Engineer: The target is a MerR family transcriptional regulator from Chloroflexota.

Target sequence: MLIKELEKKTGLTRHTIRFYEKQGFLEERSFRRKENNYRDYSEEAVGYLMILKAGQAVGFTLAEIKELIDADEANDLPLQRKVEVIRQKMKDIDRKKAELDQMQTYLAQMLADKLAWIDAEEKGTAHGKICVIPGH

Starting minibinder: MKEKEALKEFIEEIEKNGNFSAKRALKEFSKLNKKYPLSEESTEKVSKIFFFSFFLKEPPKEFLEAFEQ

Analyst: All structures and binding changes here are computed predictions, not measurements.

Engineer: What happens to the starting binder with Ala22Gly, Lys34Phe, Phe51Met and Phe55Gly?

Analyst: This mutant is predicted to diminish binding. Originally, binder Phe51 in helix 3 rests against target Ala54, Gly55, Val58 and Phe60, while binder Phe55 meets target Leu68, Val85 and Ile86. The mutant cannot be placed reliably. Removing two rings from a hydrophobic surface is a plausible cause, though the substitutions are not separated.

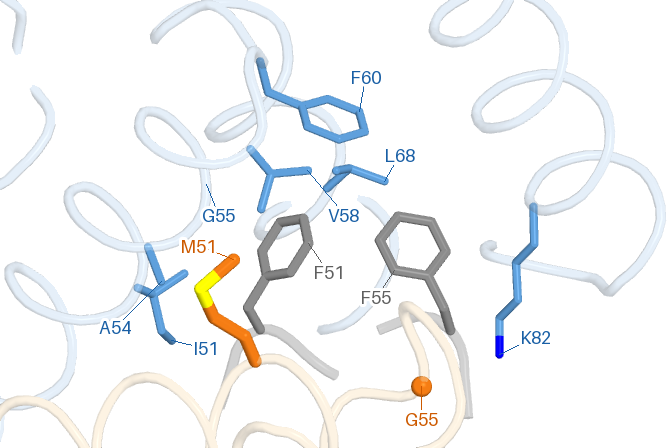
Phe51Met and Phe55Gly laid onto the earlier pose near target Val58, Phe60 and Leu68, with old side chains gray, new ones orange and target residues blue. Here and below, any dashes link polar atoms that lie close in one sampled model; the text goes by what most predictions agree on, which may be fewer bonds.

Engineer: How about Ser30His in helix 2 with Phe50Asn in helix 3?

Analyst: The pair is predicted to diminish binding. Binder Ser30 starts against target Glu43, and binder Phe50 against target Met50 and Ile51. No dependable pose emerges afterward, but a polar asparagine probably suits those greasy neighbors poorly.

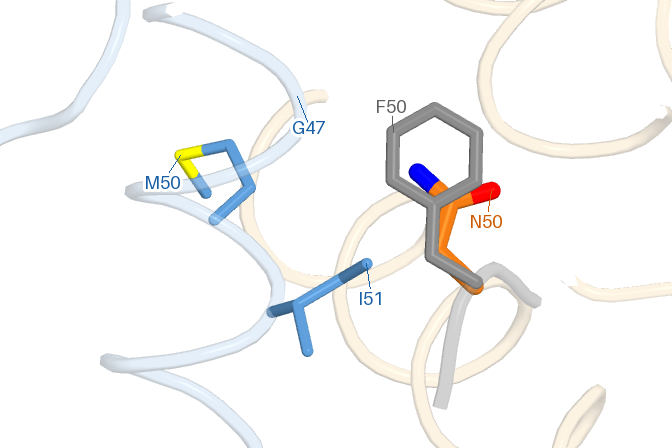
Phe50Asn beside target Gly47, Met50 and Ile51.

Engineer: And Glu40Arg with Phe54Thr, both in helix 3?

Analyst: Predicted binding diminishes. Binder Glu40 only grazes the target, whereas binder Phe54 lies against target Ile51, Leu68, Ile69 and Asp72, with a backbone hydrogen bond to target Lys82. Threonine may be too small and polar for that patch, although the mutant's placement is uncertain.

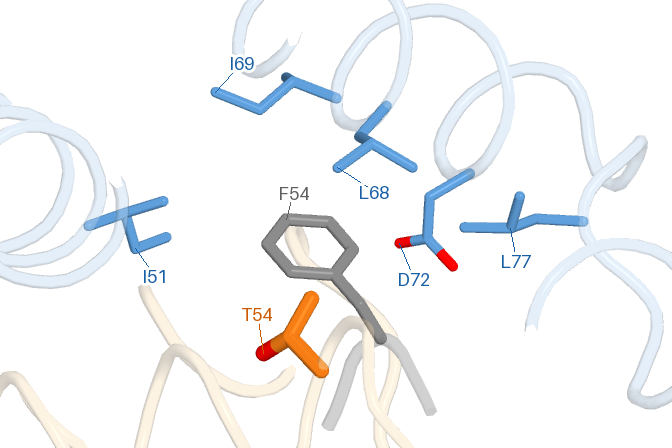
Phe54Thr among target Ile51, Leu68, Ile69 and Asp72.

Engineer: What do Leu26Lys, Phe29Leu, Glu40Pro and Phe54Arg do together?

Analyst: They are predicted to diminish binding, so the start remains the running best. There, binder Leu26 and Phe29 in helix 2 touch target Gly47 and Val46, respectively. Without a reliable mutant pose, I can only infer that charges at binder positions 26 and 54 are costly to bury.

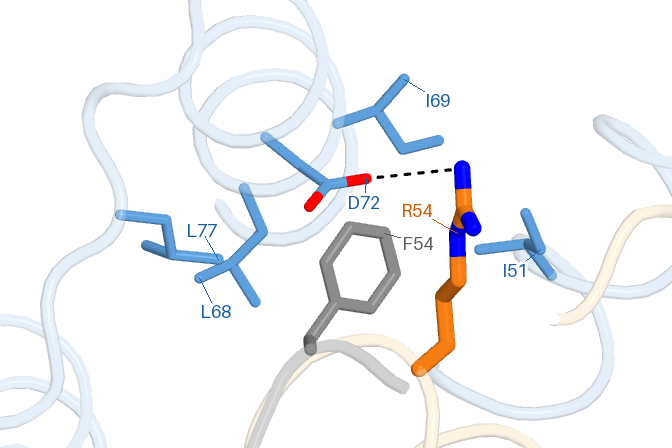
Phe54Arg near target Ile51, Ile69 and Asp72.

Engineer: What about Thr43Ile and Phe50Leu in helix 3?

Analyst: This mutant is predicted to boost binding greatly and becomes the running best. Binder Thr43 meets target Met50, and isoleucine keeps that contact while reaching target Lys9 and Thr10. Binder Leu50 holds target Ile51 but gives up Met50. Elsewhere, binder Lys23 gains hydrogen bonds to target Asn75 and the Asp72 backbone. Isoleucine's extra nonpolar surface plausibly suits methionine and the lysine's hydrocarbon stem, but the credit belongs to the pair.

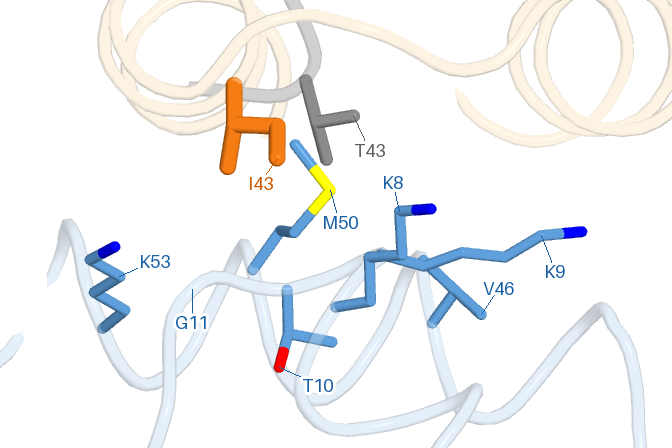
Thr43Ile beside target Lys9, Thr10 and Met50.

Engineer: From there, how do Lys23Arg, Phe29Met and Asn33Phe in helix 2 fare?

Analyst: They are predicted to diminish binding sharply. Binder Arg23 loses the lysine's hydrogen bonds and its salt bridge to target Asp72. Binder Phe33 trades hydrogen bonds with target Lys9 and Glu43 for contact with Val46 and Met50. Since binder Met29 keeps its predecessor's partners, the lost polar links look the likelier cause.

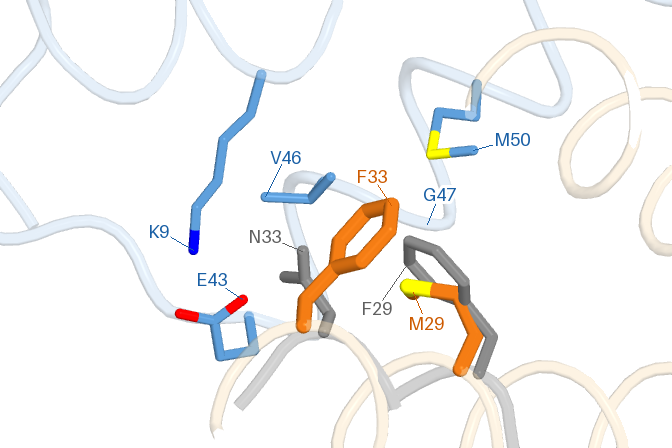
Asn33Phe and Phe29Met near target Lys9, Glu43, Val46 and Met50.

Engineer: And Glu3Asp in helix 1, with Ser30Ala and Phe54Leu?

Analyst: Predicted binding diminishes greatly. Binder position 3 has no lasting contact, and position 30 skims target Glu43 either way. Binder Leu54 picks up target Leu68 but loses Ile51, Leu77 and the backbone bond to Lys82, while binder Lys23 loses its hydrogen bonds. Those losses together may explain the drop.

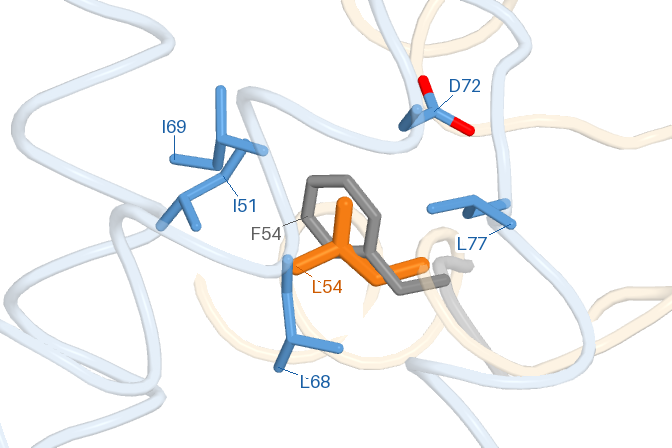
Phe54Leu among target Ile51, Leu68, Ile69 and Leu77.

Engineer: What if Ser30Ala comes with Glu40Gln?

Analyst: Binding is predicted to stay about level, so neither is kept. Binder Ala30 still only skims target Glu43, and binder Gln40 brushes target Lys8 and Gly11. A salt bridge appears between binder Glu44 and target Lys53 without evident benefit.

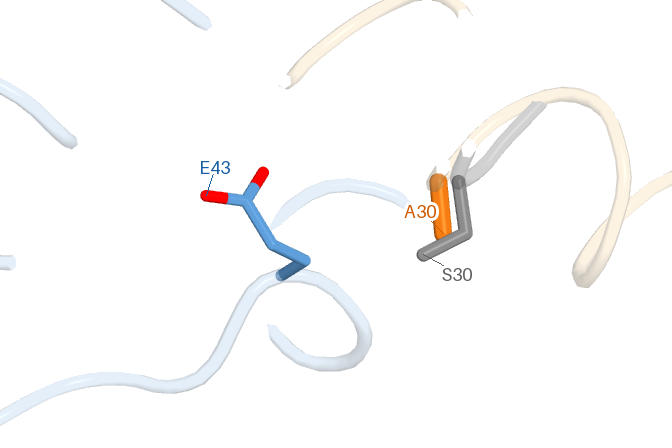
Ser30Ala beside target Glu43.

Engineer: And Ser30Ala with Asn33Asp and Lys48Tyr?

Analyst: That combination is predicted to boost binding, and all three enter the running best. Binder Asp33 keeps the backbone hydrogen bond to target Lys9 and adds a salt bridge with it, despite the like charge of target Glu43 nearby. In helix 3, binder Lys48 hardly reaches target Ala54, while tyrosine lies across Ala54, Ala57 and Val58. Both charge pairing and hydrophobic coverage could contribute; the contact at binder position 30 stays faint.

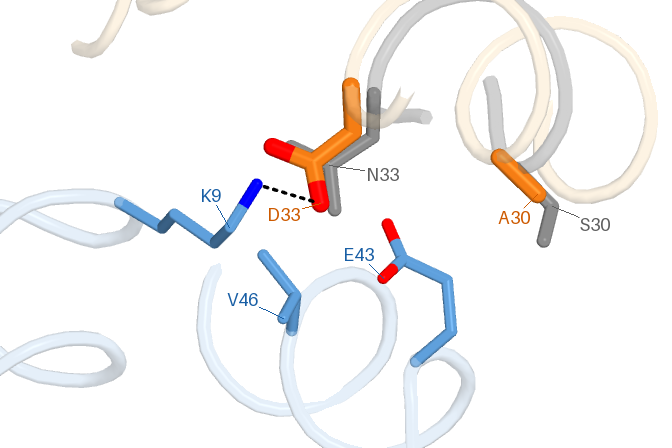
Asn33Asp and Ser30Ala near target Lys9, Glu43 and Val46.

Engineer: What comes of Ala30Tyr, Asp33Arg and Leu50Met?

Analyst: They are predicted to diminish binding. Binder Tyr30 leans on target Glu43, and binder position 50 shifts from target Met50 to Ile51. Binder Arg33 meets target Val46 but puts a positive charge beside target Lys9, probably turning attraction into repulsion. Binder Lys34, Ile43 and Val46 also lose contacts.

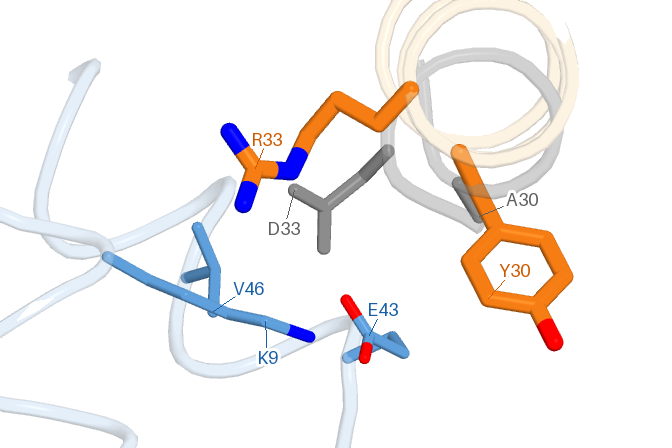
Asp33Arg and Ala30Tyr near target Lys9, Glu43 and Val46.

Engineer: How does Ser47Gly in helix 3 do with Phe54Leu?

Analyst: Predicted binding is essentially unchanged, and the running best stands. Binder Ser47 rests on target Met50, which glycine only brushes. Binder Leu54 loses target Ile51 but retains Ile69, Asp72 and the backbone bond to Lys82. Leucine thus seems tolerable in this setting, though gains and losses elsewhere may be canceling.

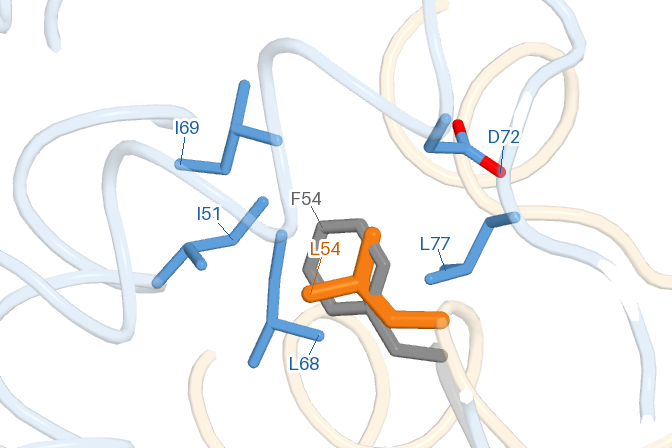
Phe54Leu near target Ile51, Ile69 and Asp72.

Engineer: What about Leu50Phe, Phe51Lys and Phe54Glu?

Analyst: This mutant is predicted to diminish binding severely, and it has no trustworthy pose. Charges replace the binder rings that cover target Val58 and Phe60 on one side and Ile51 and Ile69 on the other. Burying them is probably costly, and target Asp72 may also repel the glutamate.

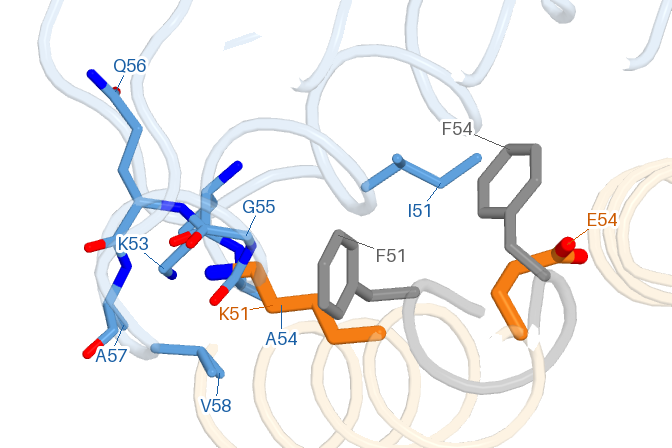
Phe51Lys and Phe54Glu laid onto the earlier pose near target Ile51, Ala54 and Val58.

Engineer: And Ile14Leu, Glu40Gln, Ser47Gly and Lys57Arg?

Analyst: Together they are predicted to boost binding, giving a new running best. Binder positions 14, in helix 1, and 57, in a loop, make no persistent contact before or after. Binder Gln40 now skirts target Lys8 through Gly11, and binder Gly47 eases off target Met50. Binder Glu44 gains contact with that methionine and a salt bridge to target Lys53, while other contacts disappear, including binder Asp33's backbone bond. Glu40Gln and Ser47Gly each appear in neutral mutants too, so the contacts offer no clear explanation.

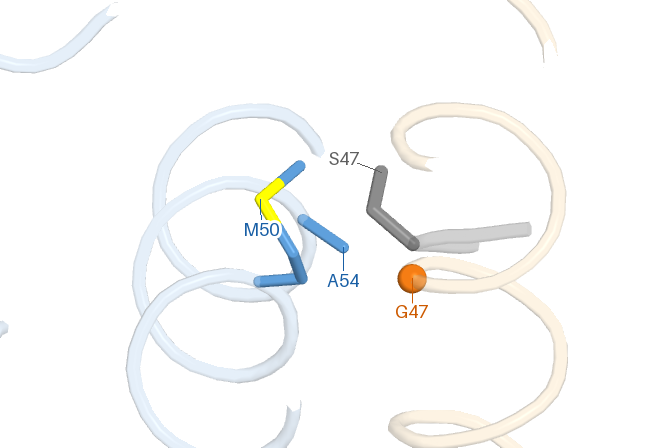
Ser47Gly beside target Met50 and Ala54.

Engineer: On that background, what do Gly47Leu and Phe55Met do?

Analyst: They are predicted to diminish binding greatly. Binder Gly47 sits just off target Met50, Ile51 and Ala54, and binder Phe55 nestles among target Phe60, Leu68, Val85 and Ile86. Leucine may crowd the first site and methionine may fill the second poorly, but there is no reliable pose to confirm either.

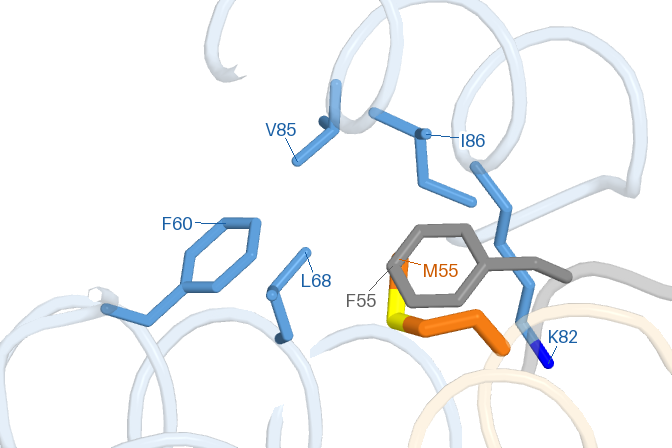
Phe55Met among target Phe60, Leu68, Val85 and Ile86.

Engineer: How about Leu50Met with Phe55Leu?

Analyst: Binding is predicted to diminish steeply. Binder Met50 keeps target Gly47 and Ile51. Binder Leu55 retains target Phe60 and Leu68 but no longer reaches Val85 and Ile86, suggesting this pocket needs the larger ring. Binder Lys23 also loses its bond to the target Asp72 backbone, and a new one from binder Gln40 to the target Thr10 backbone apparently cannot compensate.

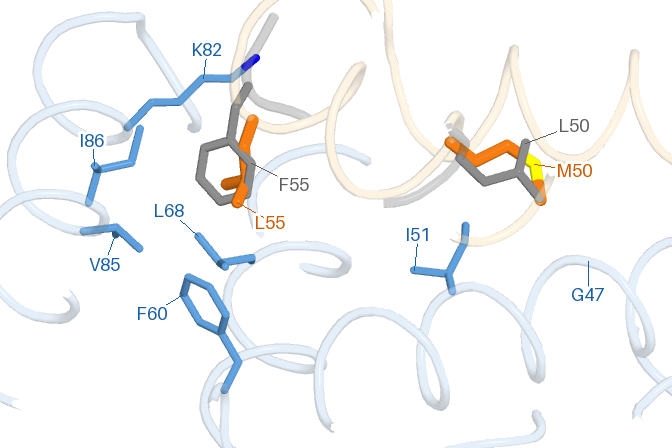
Phe55Leu and Leu50Met with target Ile51, Phe60, Leu68, Val85 and Ile86.

Engineer: What happens with Phe29Lys, Tyr48Phe, Phe51Ile and Phe54Lys?

Analyst: Predicted binding diminishes drastically, with no convincing placement. Lysines replace the binder rings lying against target Val46 and Gly47 and against target Ile51, Leu68 and Ile69. That probably mismatches two nonpolar surfaces, although the substitutions at binder positions 48 and 51 may contribute.

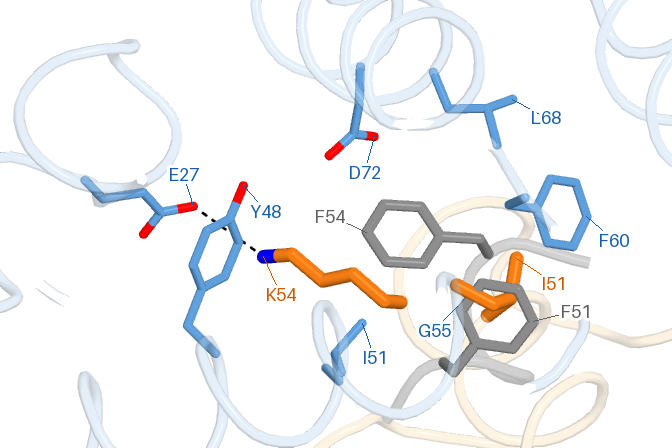
Phe54Lys and Phe51Ile near target Ile51, Phe60, Leu68 and Asp72.

Engineer: And Ala30Gly with Phe52Tyr?

Analyst: The pair is predicted to leave binding much the same and is not carried forward. Binder Gly30 loosens the contact with target Glu43, while binder position 52 in helix 3 just grazes target Val58 with either ring. Both look peripheral.

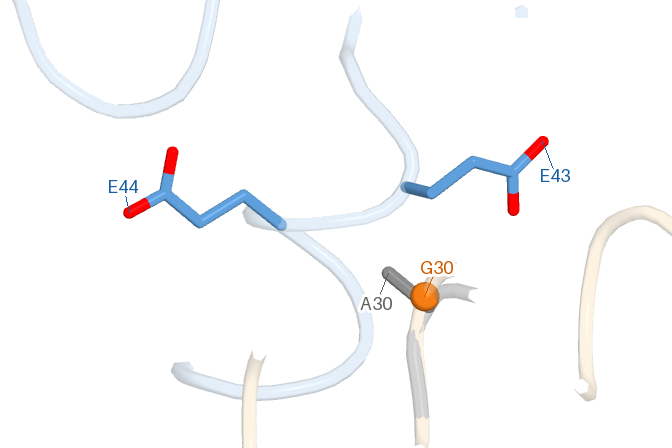
Ala30Gly beside target Glu43 and Glu44.

Engineer: What about Phe29Thr, Lys34Arg and Tyr48Trp?

Analyst: These are predicted to diminish binding greatly. Binder Thr29 loses target Val46 and scarcely reaches Gly47. Binder Trp48 keeps tyrosine's partners, and binder Arg34 adds a salt bridge to target Glu43. Lost nonpolar contact, including that between binder Phe55 and target Phe60, may outweigh the added charge pairing.

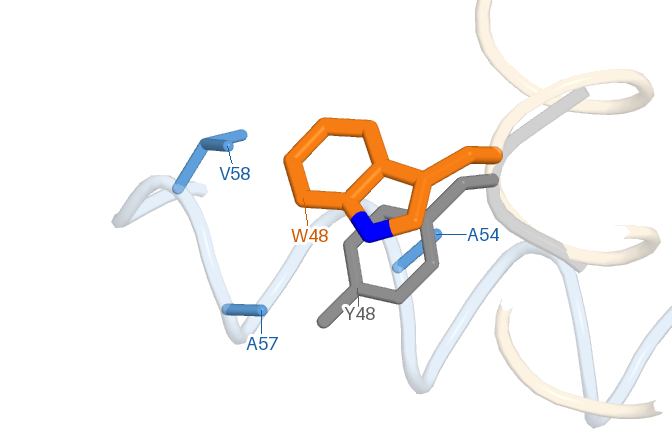
Tyr48Trp beside target Ala54, Ala57 and Val58.

Engineer: And Tyr48Trp with Leu50Met and Phe52Ile?

Analyst: This mutant is predicted to diminish binding, so the running best stays. Binder Trp48 and Met50 keep the same target neighbors, binder Ile52 loses a faint touch on target Val58, and binder Phe51 gains target Ala54. These small shifts do not explain the decline.

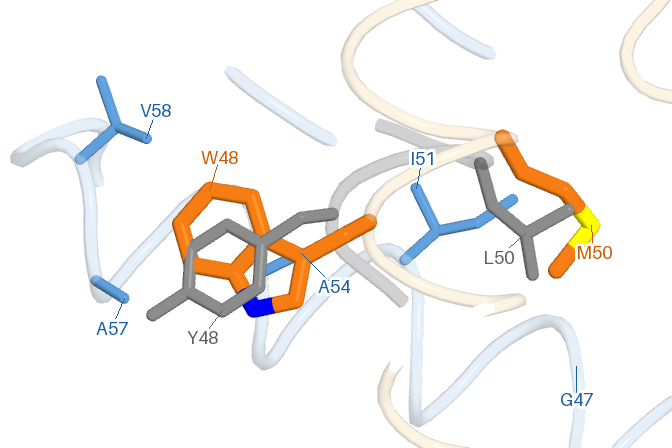
Tyr48Trp and Leu50Met near target Gly47, Ile51, Ala54 and Val58.

Engineer: Which design comes out best overall?

Analyst: The one carrying Ile14Leu, Ser30Ala, Asn33Asp, Glu40Gln, Thr43Ile, Ser47Gly, Lys48Tyr, Phe50Leu and Lys57Arg. Together they are predicted to boost binding greatly over the start, with a confidently modeled interface.

Final sequence: MKEKEALKEFIEELEKNGNFSAKRALKEFAKLDKKYPLSQESIEKVGYILFFSFFLREPPKEFLEAFEQ

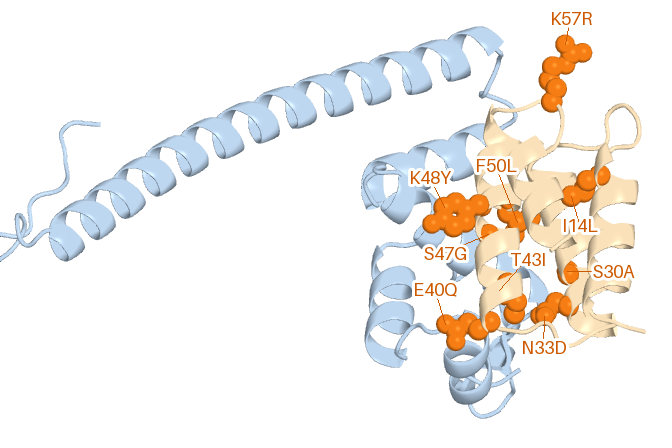
The final complex, with the target pale blue, the binder pale orange and side chains that differ from the start as orange spheres.

Engineer: So what does this target want from a binder?

Analyst: The predictions favor a hydrophobic face on helix 3. Binder Phe51 covers target Val58 and Phe60, binder Phe54 covers target Ile51, Leu68 and Ile69, and binder Phe55 reaches target Val85 and Ile86. Alongside them, they favor binder Ile43 against target Met50, binder Tyr48 over target Ala54 and Ala57, leucine at position 50 and a small residue at 47.

On helix 2, they favor nonpolar Leu26 and Phe29 near target Gly47, flanked by polar links: binder Lys23 to target Asp72 and Asn75, and binder Asp33 to target Lys9.

They disfavor charges on the hydrophobic face, smaller side chains at binder positions 29 and 55, bulk at 47 and a positive charge at 33. Mutants with methionine at 50 or tryptophan at 48 also fall behind. Every mutant combines substitutions, so each single-position preference remains an inference.